Interviewer: The target is the apoptosis inducing membrane protein from Pseudomonadota: MAKYITLDTANDGNVHINTDQILYAETASSTAGDIYLSNGTHKLTVTGTGLTSGFAENVNTALVTAAETSWTNAAVAVSKDGGLVFTSIAIGTV

The starting binder is a nanobody, numbered sequentially along its chain: EVQLVESGGGLVQAGGSLRLSCVASGITDDLIFMAWYRQPPGNERDWVATIFLGSTEYADSVKGRFTVSRDNAKNTLYLQMNSLEPEDTATYYCWDLNNQIWGQGTLVTVSS

Here is the predicted structure of the unmutated complex.
């Protein structure tokens, strides 16, 4: 059973991403955050607001929490602490 | 458990078209990130196309010729391949990110 992080977005719903597929996250701007995928080819770009308040840090915290969870099929929400808003998610190439 | 089964491969002349299908079966939670890869004879598996939610991305070598789409009611991912070239000859694989599984592949042979 896989472990997931979730991103609760206004436009795309609560999106589940398998943690094994995530290399790292980066805050690109106050309105954009990137999640780089393990295949080296793709990233997910989260559009929102307030992302400079901790987007990359909150993704990393969710990944650590998921890794520390002994339960199979764990799903850990990425925190919106700091006033983050997630609006949508799109795929891109690196 | 999720299983992916590709079909629609075959022999086609250059300039022709094929549509590949990838049917997902079993307990599927959310098939939001799926992709097509291909493995030419004697080479590594190469990325072809991806669909995430409603957005798509394509390798440069297939842009304008290939279209990925999905029918959620049938749990089926499609790859429409037009203007096929001999260099498109490969075994085509379907992949699902969240379940981390591959299909068995379907062979496409493009003759000159």
């Amino acid at each position: 059973m896989a472990k997931y992080i979730t991103l609760d977005t206004a436009n795309d719903g609560n999106v589940h991403i398998n943690t094994d597929q995530i290399l790292y996250a980066e805050t690109a701007s106050s309105t954009a955050g990137d999640i780089y995928l393990s295949n080296g080819t793709h990233k997910l770009t989260v559009t929102g607001t307030g992302l400079t308040s901790g987007f990359a840090e909150n993704v990393n915290t969710a990944l650590v929490t998921a890794a520390e969870t002994s339960w199979t099929n764990a799903a850990v929400a990425v925190s919106k602490d700091g006033g983050l808003v997630f609006t949508s998610i799109a795929i891109g190439t690196v | 458990e999720v299983q992916l089964v590709e079909s629609g491969g075959g022999l086609v002349q250059a300039g022709g078209s094929l549509r590949l299908s990838c049917v997902a079966s079993g307990i599927t939670d959310d098939l939001i990130f799926m992709a097509w890869y291909r493995q030419p004879p004697g080479n590594e598996r190469d990325w072809v196309a991806t669909i995430f939610l409603g957005s798509t991305e394509y390798a440069d070598s297939v842009k304008g010729r290939f279209t990925v789409s999905r029918d959620n009611a049938k749990n089926t991912l499609y790859l429409q391949m037009n203007s096929l070239e001999p260099e498109d000859t490969a075994t085509y694989y379907c992949w699902d990110l969240n379940n981390q599984i591959w299909g068995q592949g379907t062979l496409v042979t493009v003759s000159s």

Designer: All structures and binding outcomes here are predictions from modelled complexes, not measurements.

Interviewer: The first mutant is L97N, in the binder's CDR3. The starting design has no reliable placement, so L97 has no known partners. Does the mutation help or hurt?

Designer: It helps predicted binding greatly, and becomes the parent sequence. The binder now settles on the target, with N97 against the target's Q21. A polar amide may suit that neighbour, though one contact hardly explains so large a gain.

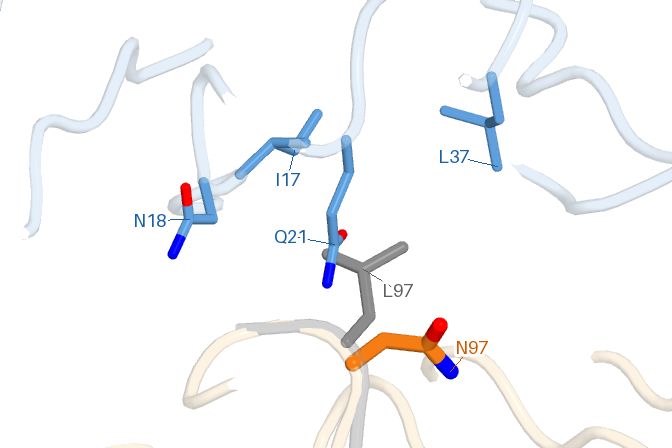
L97N near target I17, N18, Q21 and L37, with the old side chain gray, the new one orange and target residues blue. In every panel, a dashed line is a polar contact in that particular model; the description keeps to bonds found in a majority of the models.

Interviewer: D29F/G54D changes CDR1 and CDR2, where neither old residue steadily touches the target. How does the interaction change?

Designer: The predicted interaction is greatly enhanced, and both mutations carry forward. F29 rests against target Y4 and H16, while D54 finds no steady partner. A phenyl ring plausibly suits those two rings better than a carboxylate, but neither mutation is tested alone.

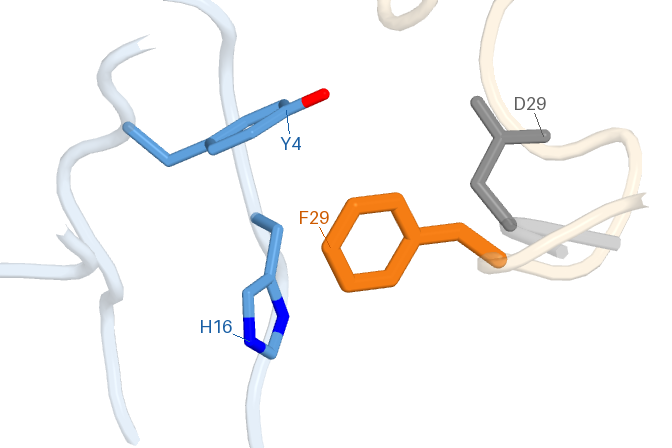
D29F with target Y4 and H16.

Interviewer: Next is N98R, in CDR3. N98 lies against target Y4. Its backbone hydrogen-bonds to Y4 and N18, and its side chain to the backbone of target H16 and N18. How does the mutant compare with the parent sequence?

Designer: It probably underperforms by a wide margin, and the model cannot place it reliably. Arginine is likely too long to reproduce the short amide's bonds to the target backbone.

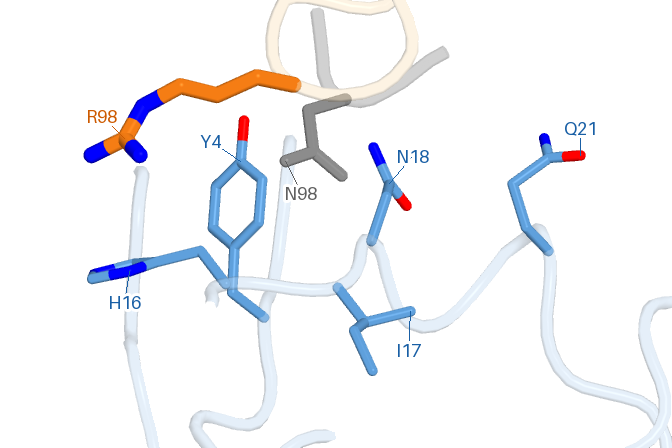
N98R with target Y4, H16, I17, N18 and Q21.

Interviewer: N97L restores leucine where asparagine touches target Q21. Which way does affinity shift?

Designer: Upward; predicted affinity rises, and this becomes the parent sequence. L97 keeps the Q21 contact and adds a hydrogen bond to it from its own backbone. The binder's Q100 now touches and hydrogen-bonds to target D20, although its F52 loses target A90. Asparagine's earlier advantage seems to depend on context, disappearing once F29 and D54 are present.

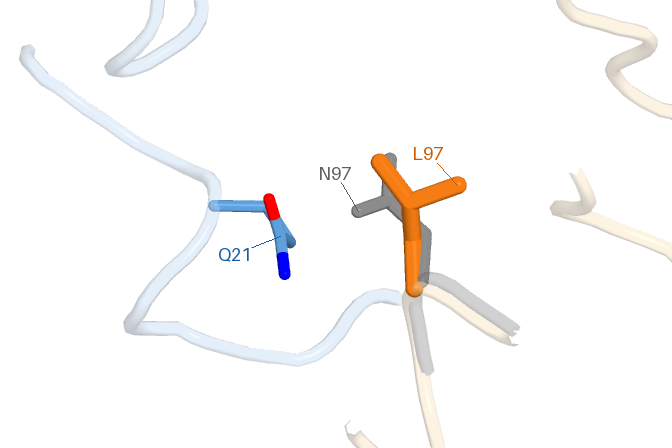
N97L with target Q21.

Interviewer: Consider E57D/N98A. E57, in CDR2, touches target H42, I91 and G92 and hydrogen-bonds to T93's side chain and backbone. N98 has its hydrogen bonds and lies against target Y4 and I17. Keep or toss?

Designer: Toss; predicted binding worsens sharply, with no dependable pose. Aspartate may fall short of T93, and alanine cannot make side-chain hydrogen bonds. Either or both could be responsible.

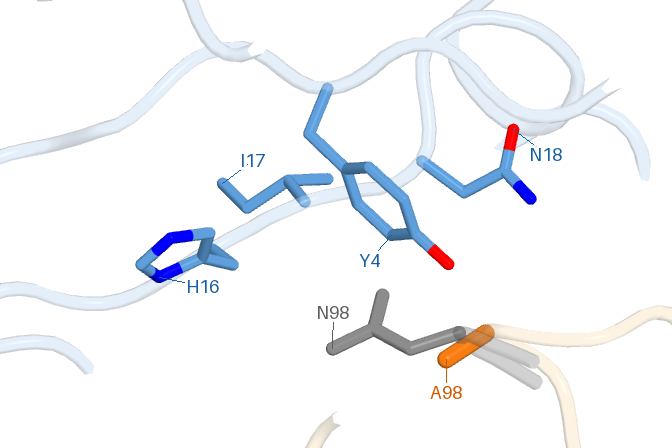
N98A with target Y4, H16, I17 and N18.

Interviewer: N98G removes the side chain that bonds to the backbone of target H16 and N18. True or false: it costs binding.

Designer: True, much of the predicted binding is lost, along with any clear placement. Glycine still has backbone groups to offer, so those apparently cannot suffice without the amide. Extra loop flexibility may also contribute.

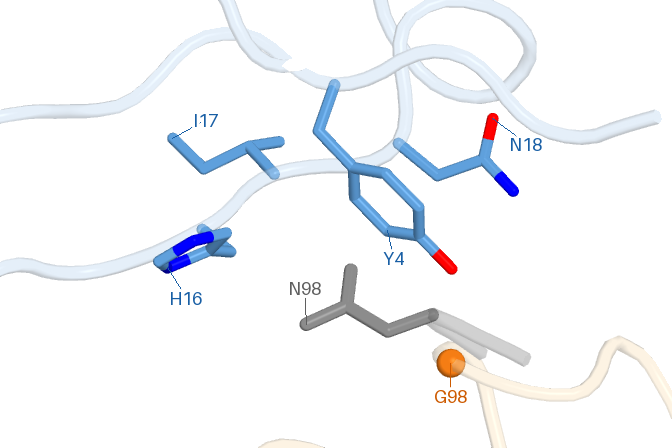
N98G with target Y4, H16, I17 and N18.

Interviewer: T50G/F52W is in CDR2. T50 touches target I91, and F52 nestles among target V15, I17, L44, I89 and I91. Does it help or hurt?

Designer: It hurts badly in the prediction, leaving no settled pose. Tryptophan may overfill a hydrophobic patch that accommodates phenylalanine, while glycine has no side chain to lay against I91. Their effects cannot be separated.

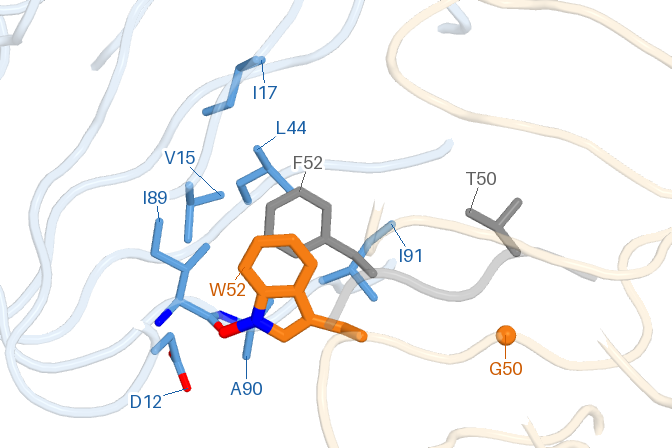
F52W and T50G with target D12, V15, I17, L44, I89, A90 and I91.

Interviewer: In F29D/E57D, the old residues are F29, against target Y4 and H16, and E57, reaching from target H42 to T93. What happens to the interaction?

Designer: It is predicted to be greatly diminished. The binder docks differently: D29 has no steady partner, and D57 touches and hydrogen-bonds to target Y4 and N18. Those new bonds apparently fail to make up for abandoning the original arrangement.

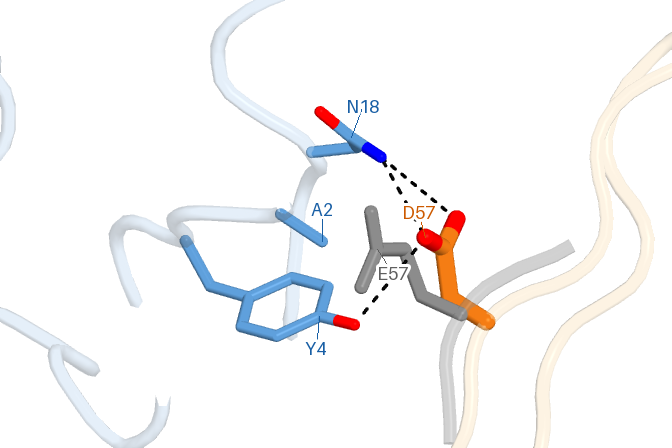
E57D with target A2, Y4 and N18, the old binder laid onto the new pose.

Interviewer: T50I replaces the threonine touching target I91. How does it compare?

Designer: It probably matches the parent sequence, which stays as it is. I50 keeps I91 and also reaches target H42. Both side chains branch at the beta carbon, so shape may matter more here than the hydroxyl. The extra contact brings no evident gain.

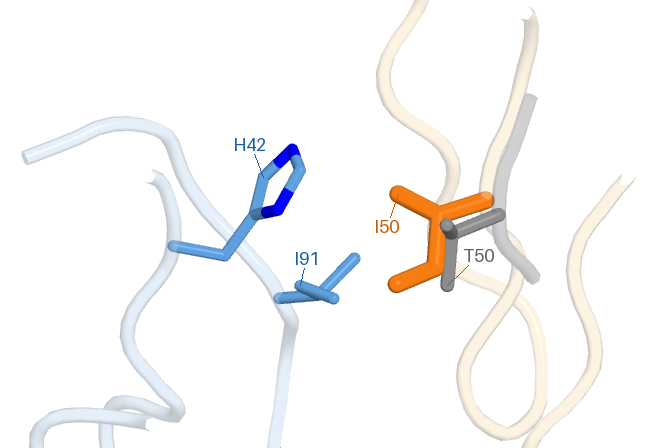
T50I with target H42 and I91.

Interviewer: Now S55G, in CDR2. S55 sits against target A90 and hydrogen-bonds to the backbone of I91. Which way does affinity go?

Designer: Downward; it likely drops. G55 only grazes I91, and its neighbours adjust: the binder's F52 trades target I17 for A90, and its L53 trades V15 for I89. The binder's D54 also moves away from the like-charged target D12, but that relief apparently cannot offset the missing hydroxyl's bond.

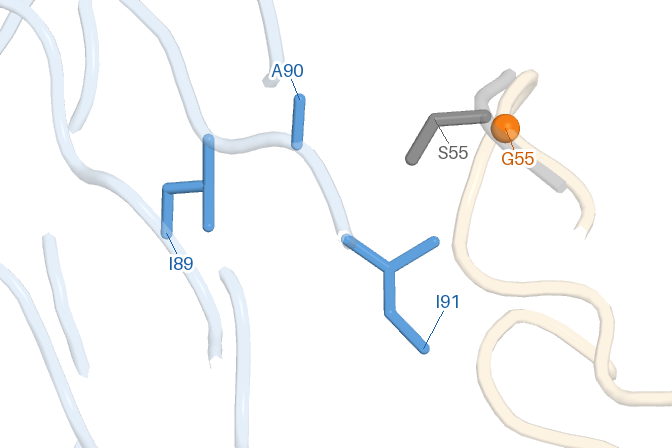
S55G with target I89, A90 and I91.

Interviewer: S55N puts an amide in place of that serine beside target A90 and I91. Keep or toss?

Designer: Toss; predicted binding is much worse. N55 touches A90 but makes no bond to I91's backbone. The binder's T50 loses I91, and its F52 again exchanges I17 for A90. Polarity alone seems insufficient: the larger group probably has the wrong geometry and disturbs the loop.

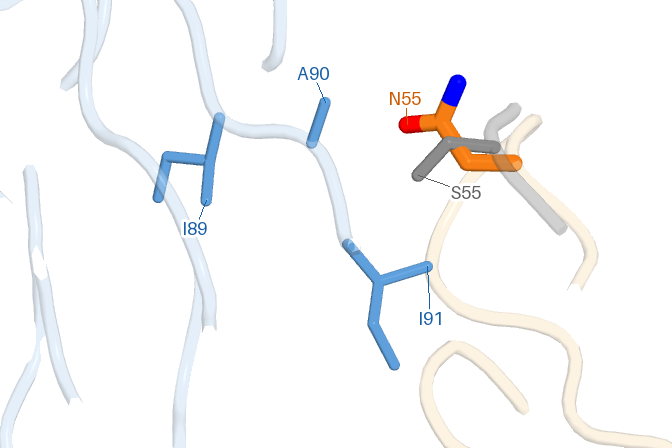
S55N with target I89, A90 and I91.

Interviewer: S55W/E57S changes the residues that hydrogen-bond to target I91 and T93. True or false: it costs binding.

Designer: True, the predicted loss is large, and the binder has no trustworthy placement. Tryptophan may crowd the serine's site, and serine may be too short to replace glutamate, so both holds on this strand could fail together.

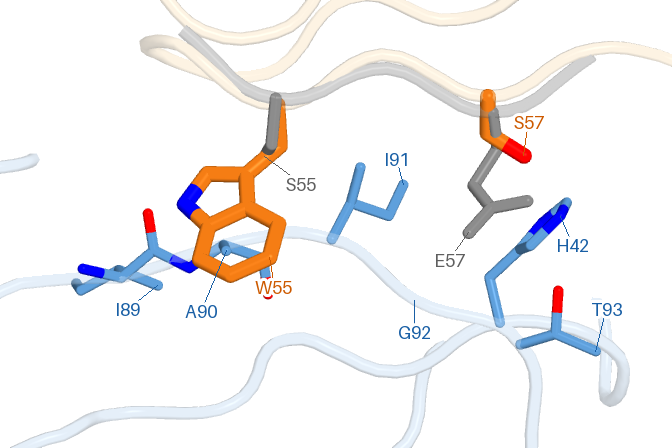
E57S and S55W with target H42, I89, A90, I91, G92 and T93, the mutant laid onto the earlier design's pose.

Interviewer: What about S55V/N99S? S55 bonds to target I91, while N99, in CDR3, only brushes target Y4. Does it help or hurt?

Designer: It hurts predicted binding severely, and no convincing pose emerges. Valine lacks a hydroxyl, which fits the other results at position 55, though a contribution from N99S cannot be excluded.

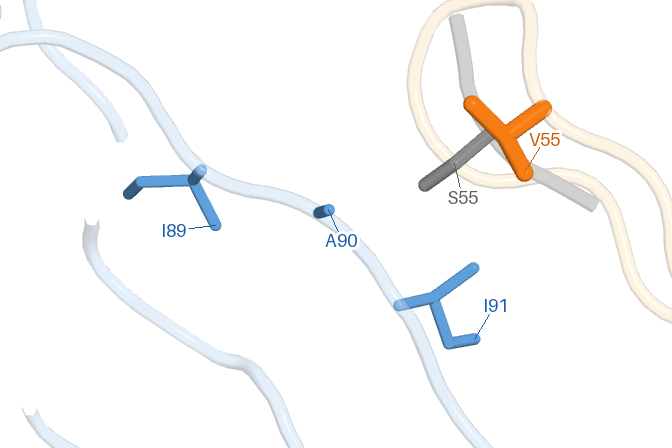
S55V with target I89, A90 and I91.

Interviewer: N98S puts a hydroxyl where the amide bonds to the backbone of target H16 and N18. How is the interaction altered?

Designer: The predicted interaction is greatly diminished, with no reliable docking. Serine is polar but shorter, and probably cannot span both backbone partners as an amide can with its separate donor and acceptor.

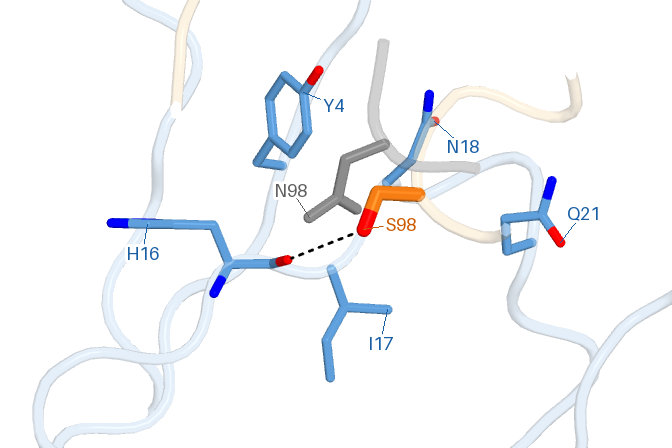
N98S with target Y4, H16, I17, N18 and Q21.

Interviewer: F52W/N98Q enlarges the ring in the target's hydrophobic patch and lengthens the amide beside target H16 and N18. How does it compare?

Designer: It probably falls far below the parent sequence, and its placement is unresolved. Both mutations preserve the general chemistry, suggesting that size matters at one site or both. Neither is tested alone.

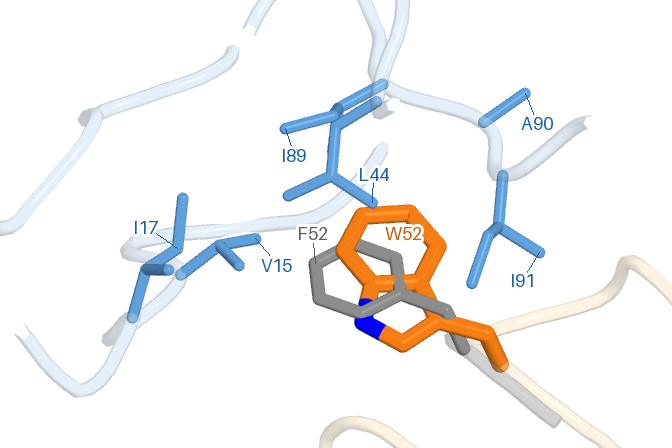
F52W with target V15, I17, L44, I89, A90 and I91.

Interviewer: T50I/N98R changes the threonine on target I91 and the asparagine bonded to target Y4, H16 and N18. Where does affinity move?

Designer: Sharply downward, by prediction. I50 touches H42 and I91. R98 retains its backbone bonds to Y4 and N18 but loses the side-chain bonds, and the binder's F29 lets go of Y4 and H16. Since T50I alone is neutral and N98R alone is damaging, arginine is the likely cause.

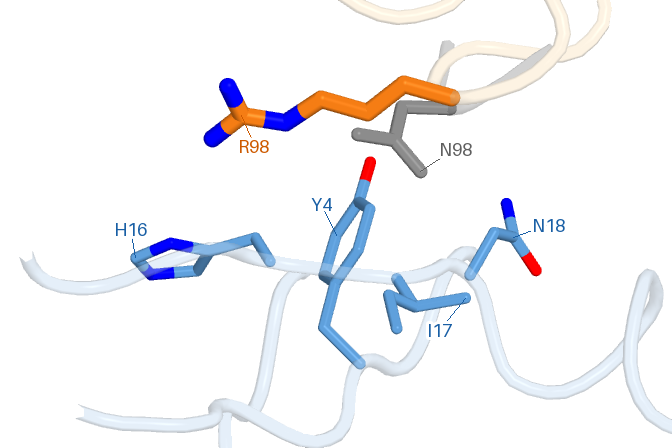
N98R with target Y4, H16, I17 and N18.

Interviewer: I32P is in CDR1, where isoleucine makes only slight contact with target V15 and H16. Keep or toss?

Designer: Toss; computed binding worsens greatly. P32 does rest against V15, but the binder's F33 swaps target Q21 for I91, and its E57 loses H42 and I91. Proline restricts the backbone and lacks an amide hydrogen, so it may distort the loop and shift contacts further away.

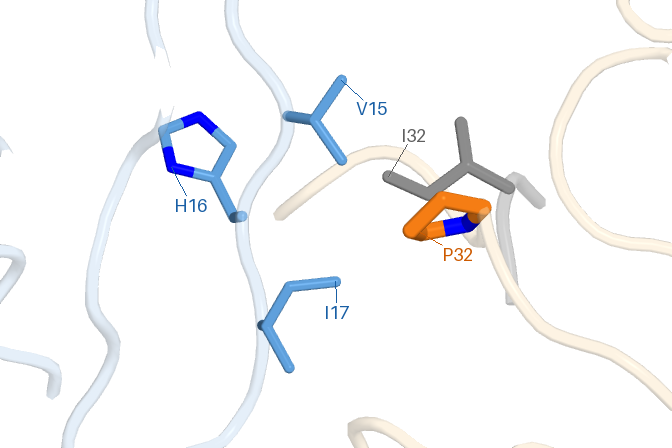
I32P with target V15, H16 and I17.

Interviewer: F29M replaces the ring lying against target Y4 and H16. True or false: it costs binding.

Designer: False; predicted binding is retained at about the same level, and the parent sequence keeps F29. M29 touches the same two residues, suggesting that a sizeable nonpolar side chain is enough, aromatic or otherwise.

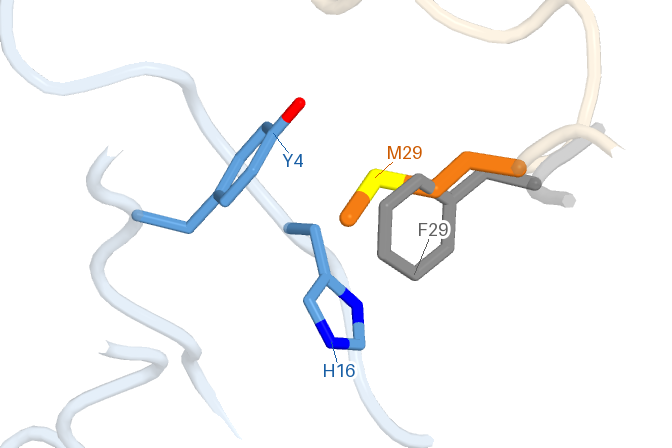
F29M with target Y4 and H16.

Interviewer: Take L97Y/N98W. L97 touches target Q21 and bonds to it through its backbone, and N98 bonds to target Y4, H16 and N18. Does it help or hurt?

Designer: It hurts predicted binding, though less than the other mutants at 98. The pose shifts, with Y97 against target H42. W98 contacts target I17, N18, Q21, L37 and L44, bonds to H16's backbone, and uses its own backbone to bond to N18 and Q21. Meanwhile the binder's W47 loses H42 and its T50 loses I91. The broad new contact may partly compensate for losing asparagine, but the two mutations cannot be disentangled.

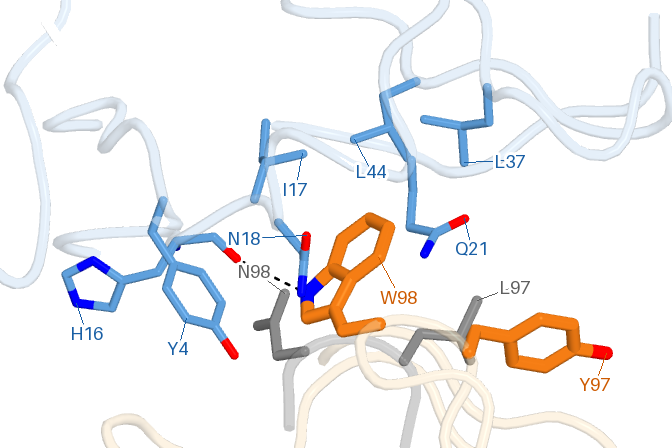
N98W and L97Y with target Y4, H16, I17, N18, Q21, L37 and L44.

Interviewer: Which design comes out best overall?

Designer: The one carrying D29F/G54D, with leucine restored at 97. It is predicted to bind far better than the start, through a confidently modelled interface. Its sequence is: EVQLVESGGGLVQAGGSLRLSCVASGITFDLIFMAWYRQPPGNERDWVATIFLDSTEYADSVKGRFTVSRDNAKNTLYLQMNSLEPEDTATYYCWDLNNQIWGQGTLVTVSS

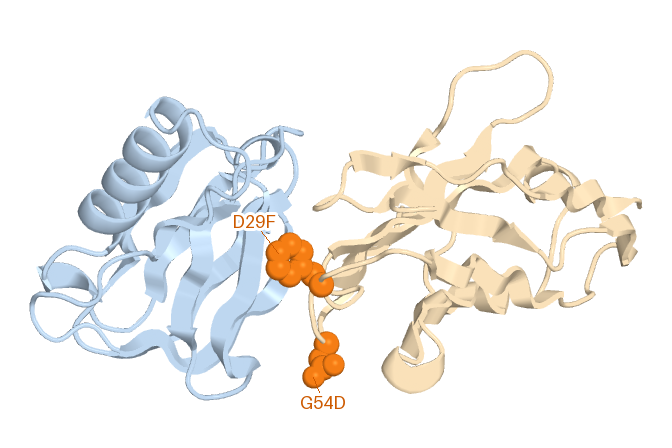
The whole final complex, with the target pale blue, the binder pale orange and side chains that differ from the start as orange spheres.

Interviewer: What does this target want from a binder?

Designer: The predictions favor short polar side chains that hydrogen-bond to the exposed backbone of its strands: binder N98 for target H16 and N18, and binder S55 for target I91. Binder E57 appears to supply the reach to target T93, and F52 covers the hydrophobic patch around target V15, I17, L44, I89 and I91, although both are changed only in double mutants.

Against target Y4 and H16, they favor phenylalanine or methionine at binder position 29. Position 50 accepts threonine or isoleucine. In this background, leucine is preferred to asparagine at 97, beside target Q21, with binder Q100 bonding to target D20. Binder D54 has no demonstrated benefit of its own and sits near the like-charged target D12.

The predictions argue against replacing N98 or S55, even with other polar residues, and against proline at 32. They also counsel caution about enlarging F52 or shortening E57, and give little reward for new contacts gained at the expense of those backbone hydrogen bonds.